# A minibinder against an Enterococcaceae acetyltransferase

The target was an acetyltransferase from Enterococcaceae, possibly a single domain of the full protein, and the binder was a helical minibinder of 90 residues.

Target sequence: MIELIEATIEEQEKITEIMTASFNYDTAFYFGKDATDGPEGYSDGSLATKILTDSTSQTWLISYQGEIAGFLTIDSQKWEVQYFCLFPLFINQGLGTKTWKKIEEHFGHRPWFLETPAYSTRNHAFYEKLDFAKVGEKEYPNGSKSFLYEKIRR

Starting binder: GRSTEGFPEVSEELARELEAEVSPRDARRLALIFVYQYIDARTPEEFAARVRALFAAPDSKQARTFPGVDPELLERLIARALAALQRLYQ

The site combined an acidic stretch of the target, running from E6 through I9 and E10 to Q12, with a helix bearing S46, T49, K50, L52 and T53. Around that helix lay loop residues E40, D44, G45 and D54, and strand residue S57.

In the starting binder, T4, F7 and P8 gathered near target D44. Helix 2 presented R25 and R29 to target E10, L32 and I33 to I9, and Y36 to the target helix, while K61 reached in from helix 4.

All structures and binding outcomes here came from computation, and none was measured. Mutations refer to the binder, and each variant was built on and compared with the incumbent, the best design up to that point.

## R25G + K61F

Predicted affinity decreased sharply with R25G + K61F. Binder R25 had formed a salt bridge with target E10, and K61 had hydrogen-bonded to the backbone of target D54 and S57. Neither glycine nor phenylalanine offers such side-chain interactions, and the variant had no reliable pose. Either loss could have been responsible.

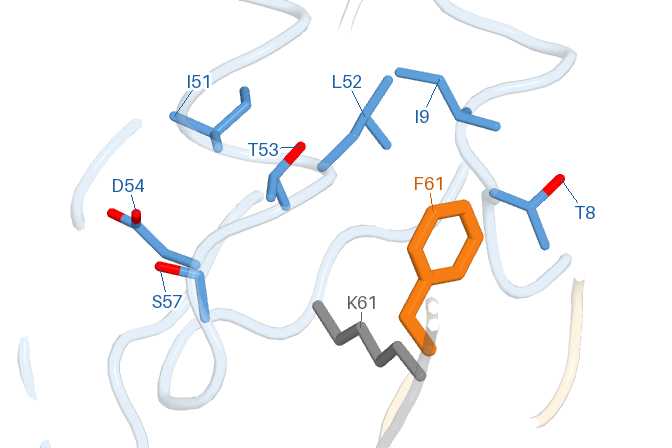
K61F is overlaid on the earlier pose near target L52, T53, D54 and S57, with the old side chain gray, the new one orange and target residues blue. These views use one predicted model apiece and draw its polar contacts as dashes; the description keeps to bonds found in a majority of the models.

## Q37V + D40E

Q37V + D40E was expected to be a stronger binder and became the incumbent. Neither new helix 2 side chain held a steady contact, and Q37 had only grazed target T53. Nearby, however, binder Y36 gained packing against T53 and a hydrogen bond to target D54. Binder K61 gained a hydrogen bond to the L52 backbone, while T4 lost its bond to target D44. The benefit may have come indirectly, from a better seating of helix 2.

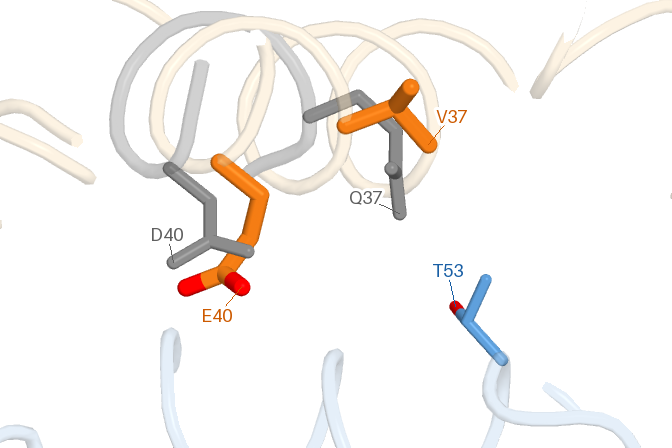
Q37V and D40E are shown with target T53.

## F7Y + I33E

The pair F7Y + I33E was computed to be strongly unfavorable. In helix 1, tyrosine kept the phenylalanine's packing against target D44, G45 and S46, and hydrogen-bonded to T49. In helix 2, glutamate replaced an isoleucine lying against target I9 and touched both I9 and T53. Placing a carboxylate against a hydrocarbon side chain may have cost more than the new hydrogen bond returned, though the tyrosine could also have contributed.

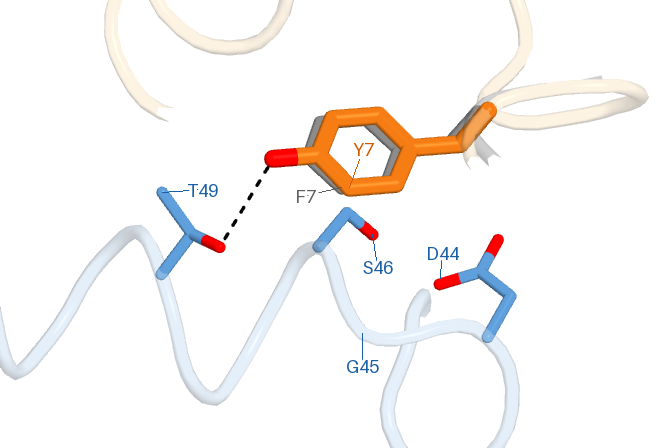
F7Y is shown with target D44, G45, S46 and T49.

## Y36Q + K61Y

With Y36Q + K61Y, predicted affinity decreased greatly. Binder Y36 had covered target T49, K50 and T53 and hydrogen-bonded to D54, while K61 had bonded to the backbone of L52 and S57. Glutamine lacks a flat packing face, and tyrosine lacks lysine's flexible, charged tip. No dependable pose remained to distinguish their effects.

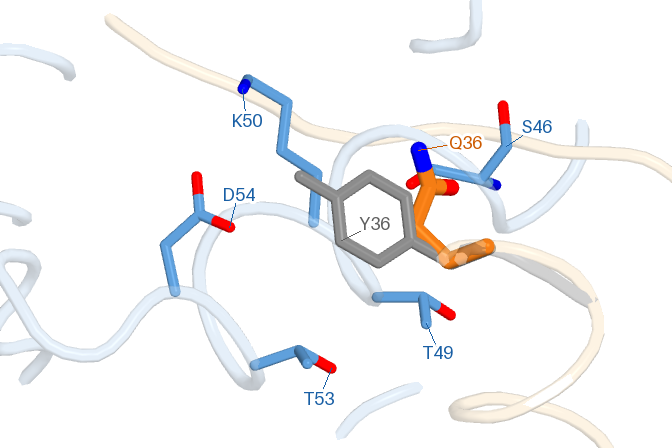
Y36Q is overlaid on the earlier pose beside target T49, K50, T53 and D54.

## P8R + Q62F

P8R + Q62F was expected to be a much weaker binder. In helix 1, arginine preserved the proline's contact with target D44 and added a hydrogen bond to the S43 backbone. In helix 4, phenylalanine packed against target T53, which glutamine had only brushed. These contacts did not explain the decline, although proline's rigidity may have helped shape helix 1.

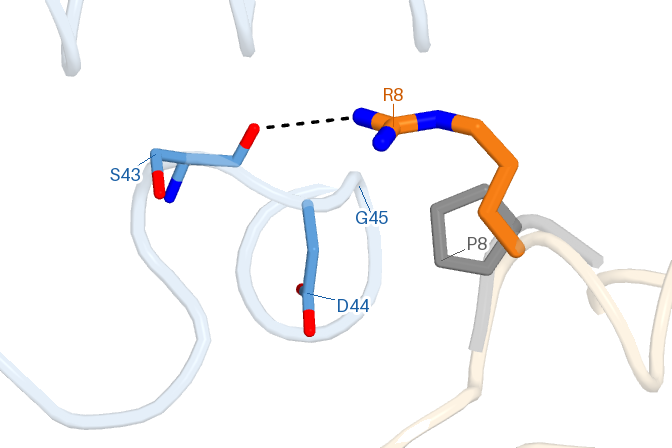
P8R is shown with target S43, D44 and G45.

## F7I + I33A

Predicted affinity decreased steeply for F7I + I33A, and the binder could not be placed with confidence. Binder F7 had spread across target D44, G45, S46 and T49, and I33 had rested on target I9. Both replacements were smaller, so the variant probably gave up nonpolar coverage at two separate parts of the site.

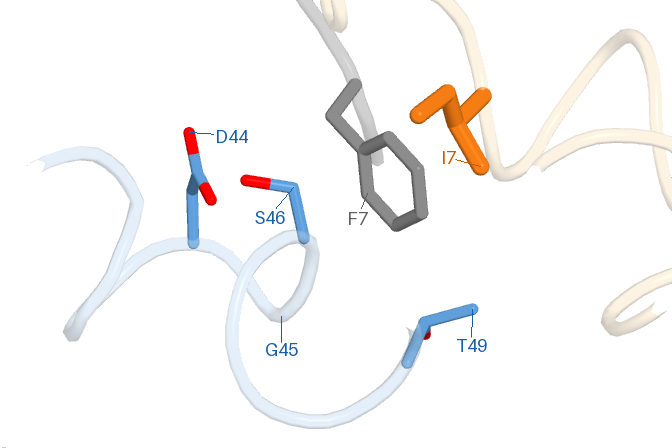
F7I is shown with target D44, G45, S46 and T49.

## R29K + Y36H

R29K + Y36H was computed to be favorable and was carried forward. Lysine still packed against target I9 and E10, without arginine's salt bridge. Histidine retained the tyrosine's contacts with target T49, K50 and T53 and its hydrogen bond to D54, consistent with a compact polar ring suiting this surface.

Elsewhere, binder T4 gained a hydrogen bond to target E40. The binder's own E40 formed a salt bridge with target K50 but also approached the like-charged D54, and binder K61 lost its bond to S57. Neither mutation could be credited alone.

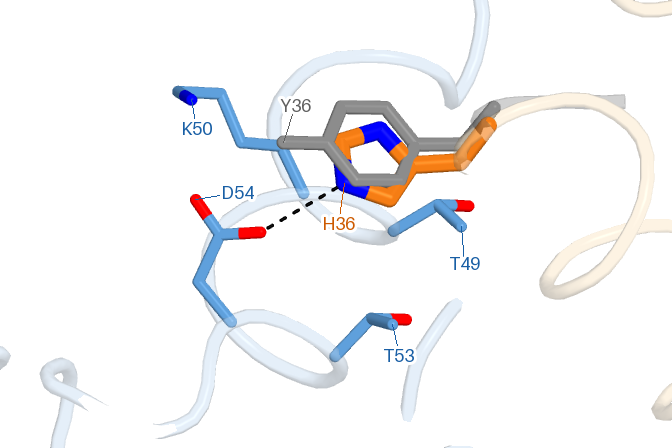
Y36H is shown with target T49, K50, T53 and D54.

## I33P + K61S

I33P + K61S produced a large decrease in predicted affinity and left no trustworthy pose. Proline, replacing the isoleucine against target I9, could have distorted helix 2 because it lacks a backbone hydrogen-bond donor. Serine was probably too short to reproduce the bond from binder K61 to the target L52 backbone.

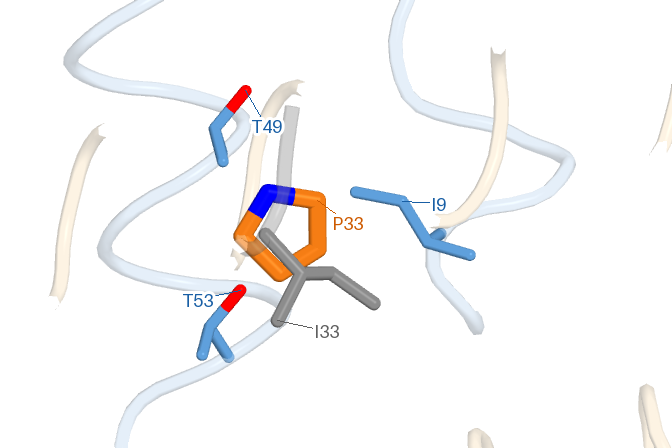
I33P is overlaid on the earlier pose near target I9, T49 and T53.

## F7I + K29Y

The F7I + K29Y variant was expected to be a weaker binder. Tyrosine maintained the lysine's packing against target I9 and E10, but isoleucine only skimmed S46, where phenylalanine had covered G45, S46 and T49. Binder T4 also lost its bond to target E40, and P8 lost contact with D44. This pattern suggested that the ring at position 7 helped hold the binder's whole N-terminal segment in place.

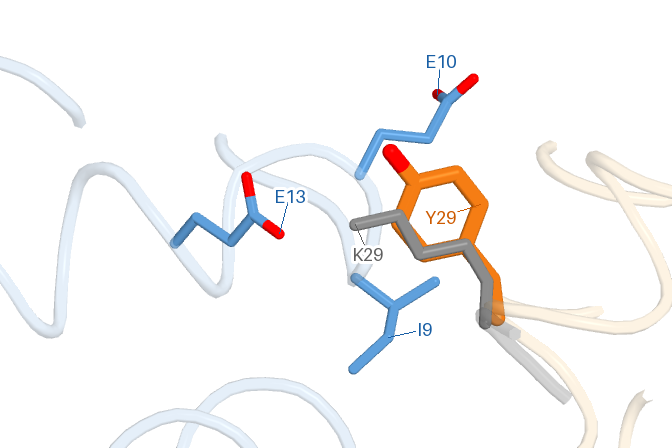
K29Y is shown with target I9, E10 and E13.

## K29R + R64L

Combining K29R + R64L was computed to be highly unfavorable. Arginine at position 29 restored the salt bridge to target E10, but leucine in helix 4 abolished the one from binder R64 to target E6 and made no steady contact. Binder K61 also lost its bond to the L52 backbone, while T4 gained packing on target E40. Since earlier incumbents had accommodated R29, loosening helix 4 seemed the likelier cause.

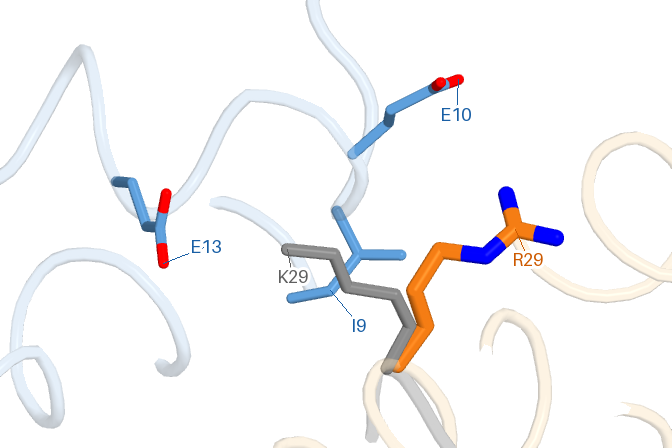
K29R is shown with target I9, E10 and E13.

## H36R + E40Q

For H36R + E40Q, predicted affinity decreased substantially, and the pose became uncertain. Arginine replaced the ring that lay on the target helix and bonded to D54, potentially bringing positive charge close to target K50. Glutamine removed the charge with which binder E40 had paired with that same lysine. Any relief of repulsion from D54 was apparently insufficient.

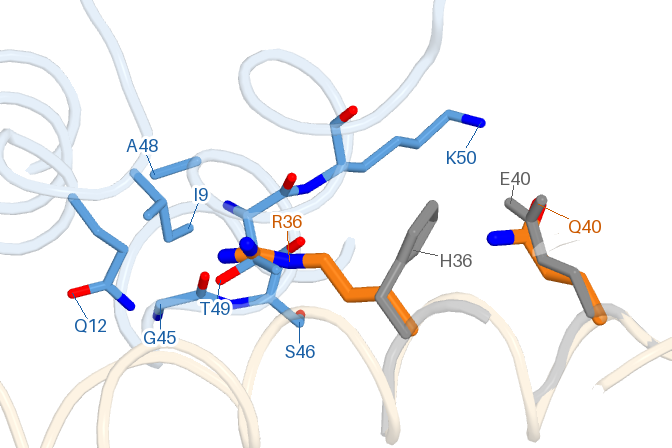
H36R and E40Q are overlaid on the earlier pose, with target I9, Q12, S46, T49 and K50 among the residues drawn.

## F7Q + I33M

F7Q + I33M was expected to be a far weaker binder. Glutamine put a polar amide where phenylalanine had covered target G45, S46 and T49. Methionine kept the side chain facing target I9 nonpolar but made it more flexible. Both mutations may have loosened the packing, although no convincing pose was available to show it.

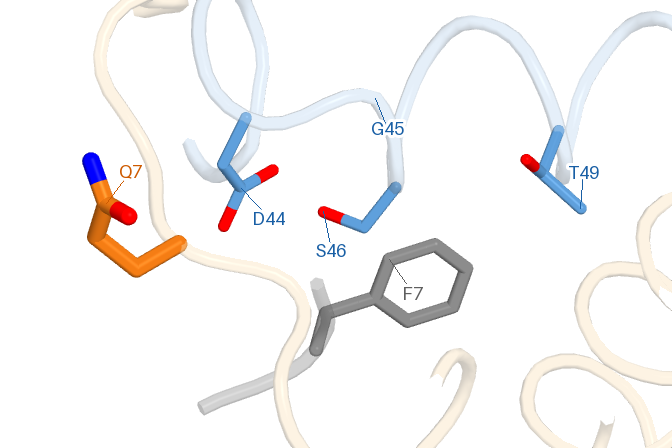
F7Q is overlaid on the earlier pose beside target D44, G45, S46 and T49.

## P8E + Q62G

Predicted affinity decreased with P8E + Q62G. Glutamate still touched target D44, now setting one acid beside another, and glycine removed a glancing contact with target L52 and T53. Binder T4, F7 and K61 gained packing, but binder F66 lost its contact with target I9. Charge repulsion, greater backbone flexibility and the loss at I9 were all plausible costs.

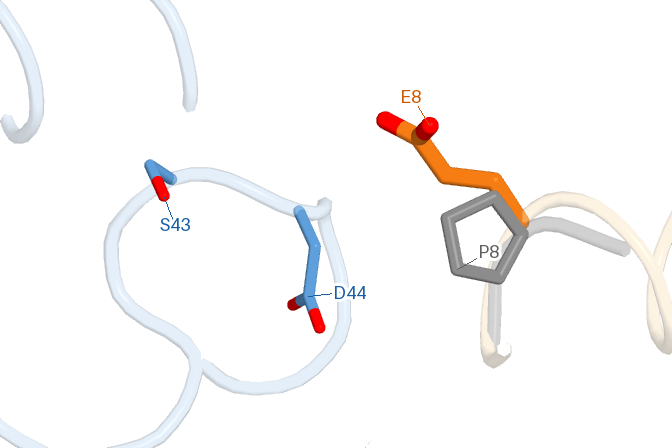
P8E is shown with target S43 and D44.

## K29H + R50W

K29H + R50W increased predicted affinity and became the new incumbent. Histidine packed against target I9 and E10 as lysine had. In helix 3, tryptophan lightly touched target D54, where arginine had made no steady contact. Binder K61 gained packing on target T8, while binder E40 lost both its salt bridge to K50 and its close approach to D54. These modest, mixed changes did not reveal which mutation helped.

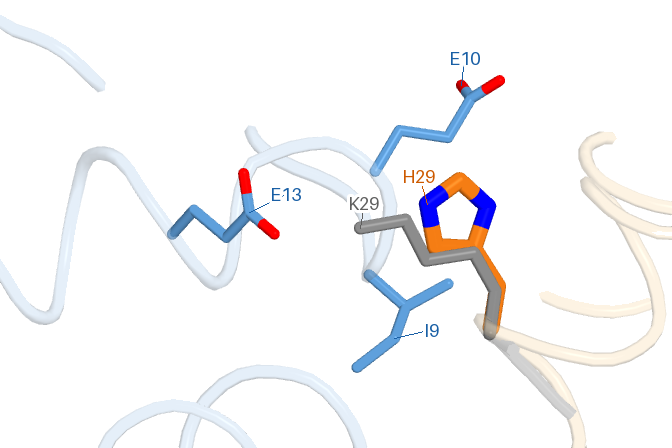
K29H is shown with target I9, E10 and E13.

## F7I + L54F

A much weaker binder was expected from F7I + L54F, for which no reliable pose emerged. Isoleucine again removed the ring covering target G45, S46 and T49. In helix 3, binder L54 had packed against target T53, and the bulkier phenylalanine may have crowded that contact or the binder's own core.

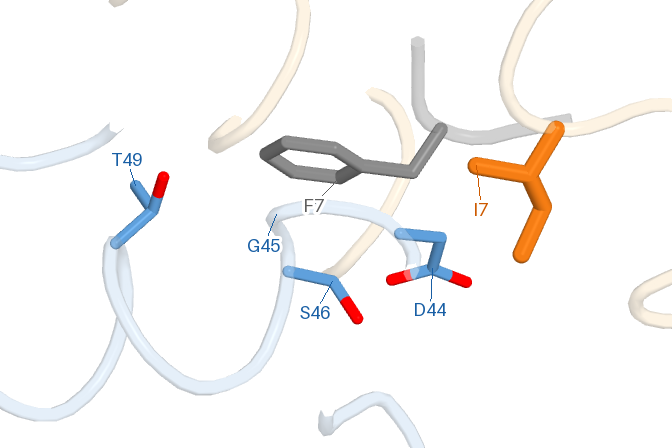
F7I is shown with target D44, G45, S46 and T49.

## F7Y + R64Q

F7Y + R64Q was computed to be unfavorable. Tyrosine again packed against target D44, G45 and S46 and hydrogen-bonded to T49, but neutral glutamine lost the salt bridge to target E6. Binder H36 lost its bond to target D54, and K61 lost its contacts with T8 and L52. As with R64L, removing the arginine coincided with a weaker hold by K61, suggesting that R64 helped anchor helix 4.

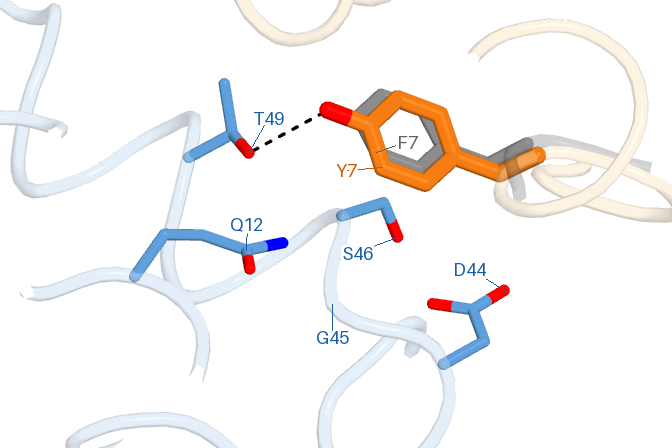
F7Y is shown with target Q12, D44, G45, S46 and T49.

## V37T + F66A

Predicted affinity decreased markedly with V37T + F66A. Threonine lost the valine's faint contact with target T53, and alanine removed the loop phenylalanine's packing against target I9. Binder T65 shifted from E10 to I9, K61 left T8 and gained backbone bonds to target D54 and S57, and H36 lost its bond to D54. Losing the ring against I9 plausibly drove this rearrangement, though V37T was not tested separately.

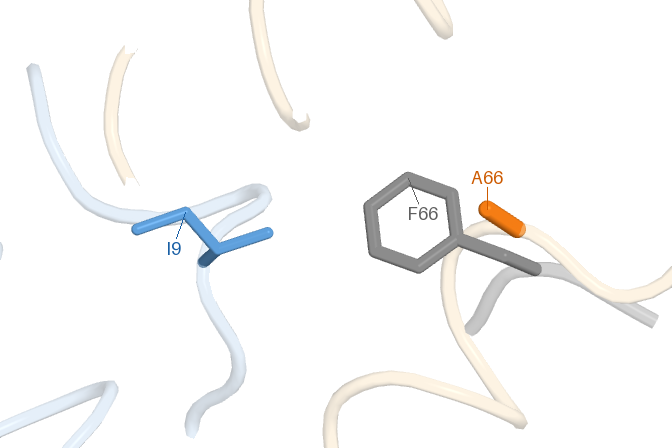
F66A is shown with target I9.

## What the target wants from a binder

The best design was the incumbent established by K29H + R50W. It differed from the start by R29H + Y36H + Q37V + D40E + R50W, had a confidently modelled interface and was expected to be a far stronger binder.

Final binder: GRSTEGFPEVSEELARELEAEVSPRDARHLALIFVHVYIEARTPEEFAAWVRALFAAPDSKQARTFPGVDPELLERLIARALAALQRLYQ

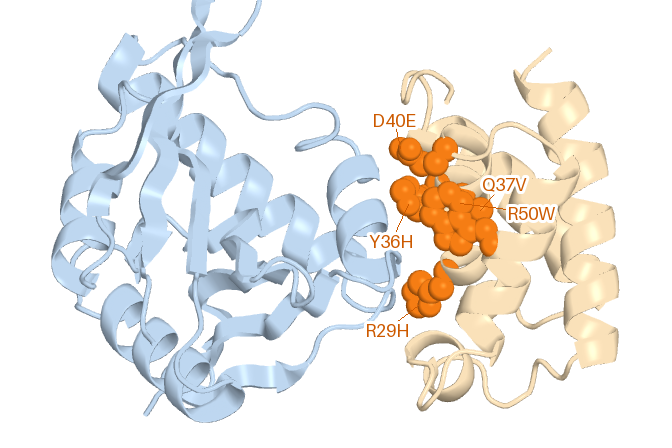
The final complex shows the target in pale blue and the binder in pale orange, with side chains that differ from the start as orange spheres.

Because mutations came in pairs, preferences at single positions remained inferences. The predictions favored nonpolar coverage of target I9 by binder L32, I33 and F66, and of T53 by binder L54. They favored phenylalanine at position 7 over target G45, S46 and T49, with P8 beside D44 and T4 bonding to target E40. Position 36 suited a ring able both to pack on the target helix and to hydrogen-bond to D54, as histidine and tyrosine did.

The favored designs kept binder R25 paired with target E10, R64 paired with E6, and K61 within reach of the target backbone around L52. Position 29 could forgo its salt bridge while still packing against I9 and E10.

The predictions argued against shrinking the nonpolar anchors, placing acid or proline at position 33, replacing F7 or P8, and removing the basic residues at 25, 61 and 64. Added hydrogen bonds or salt bridges did not rescue variants that disturbed these features.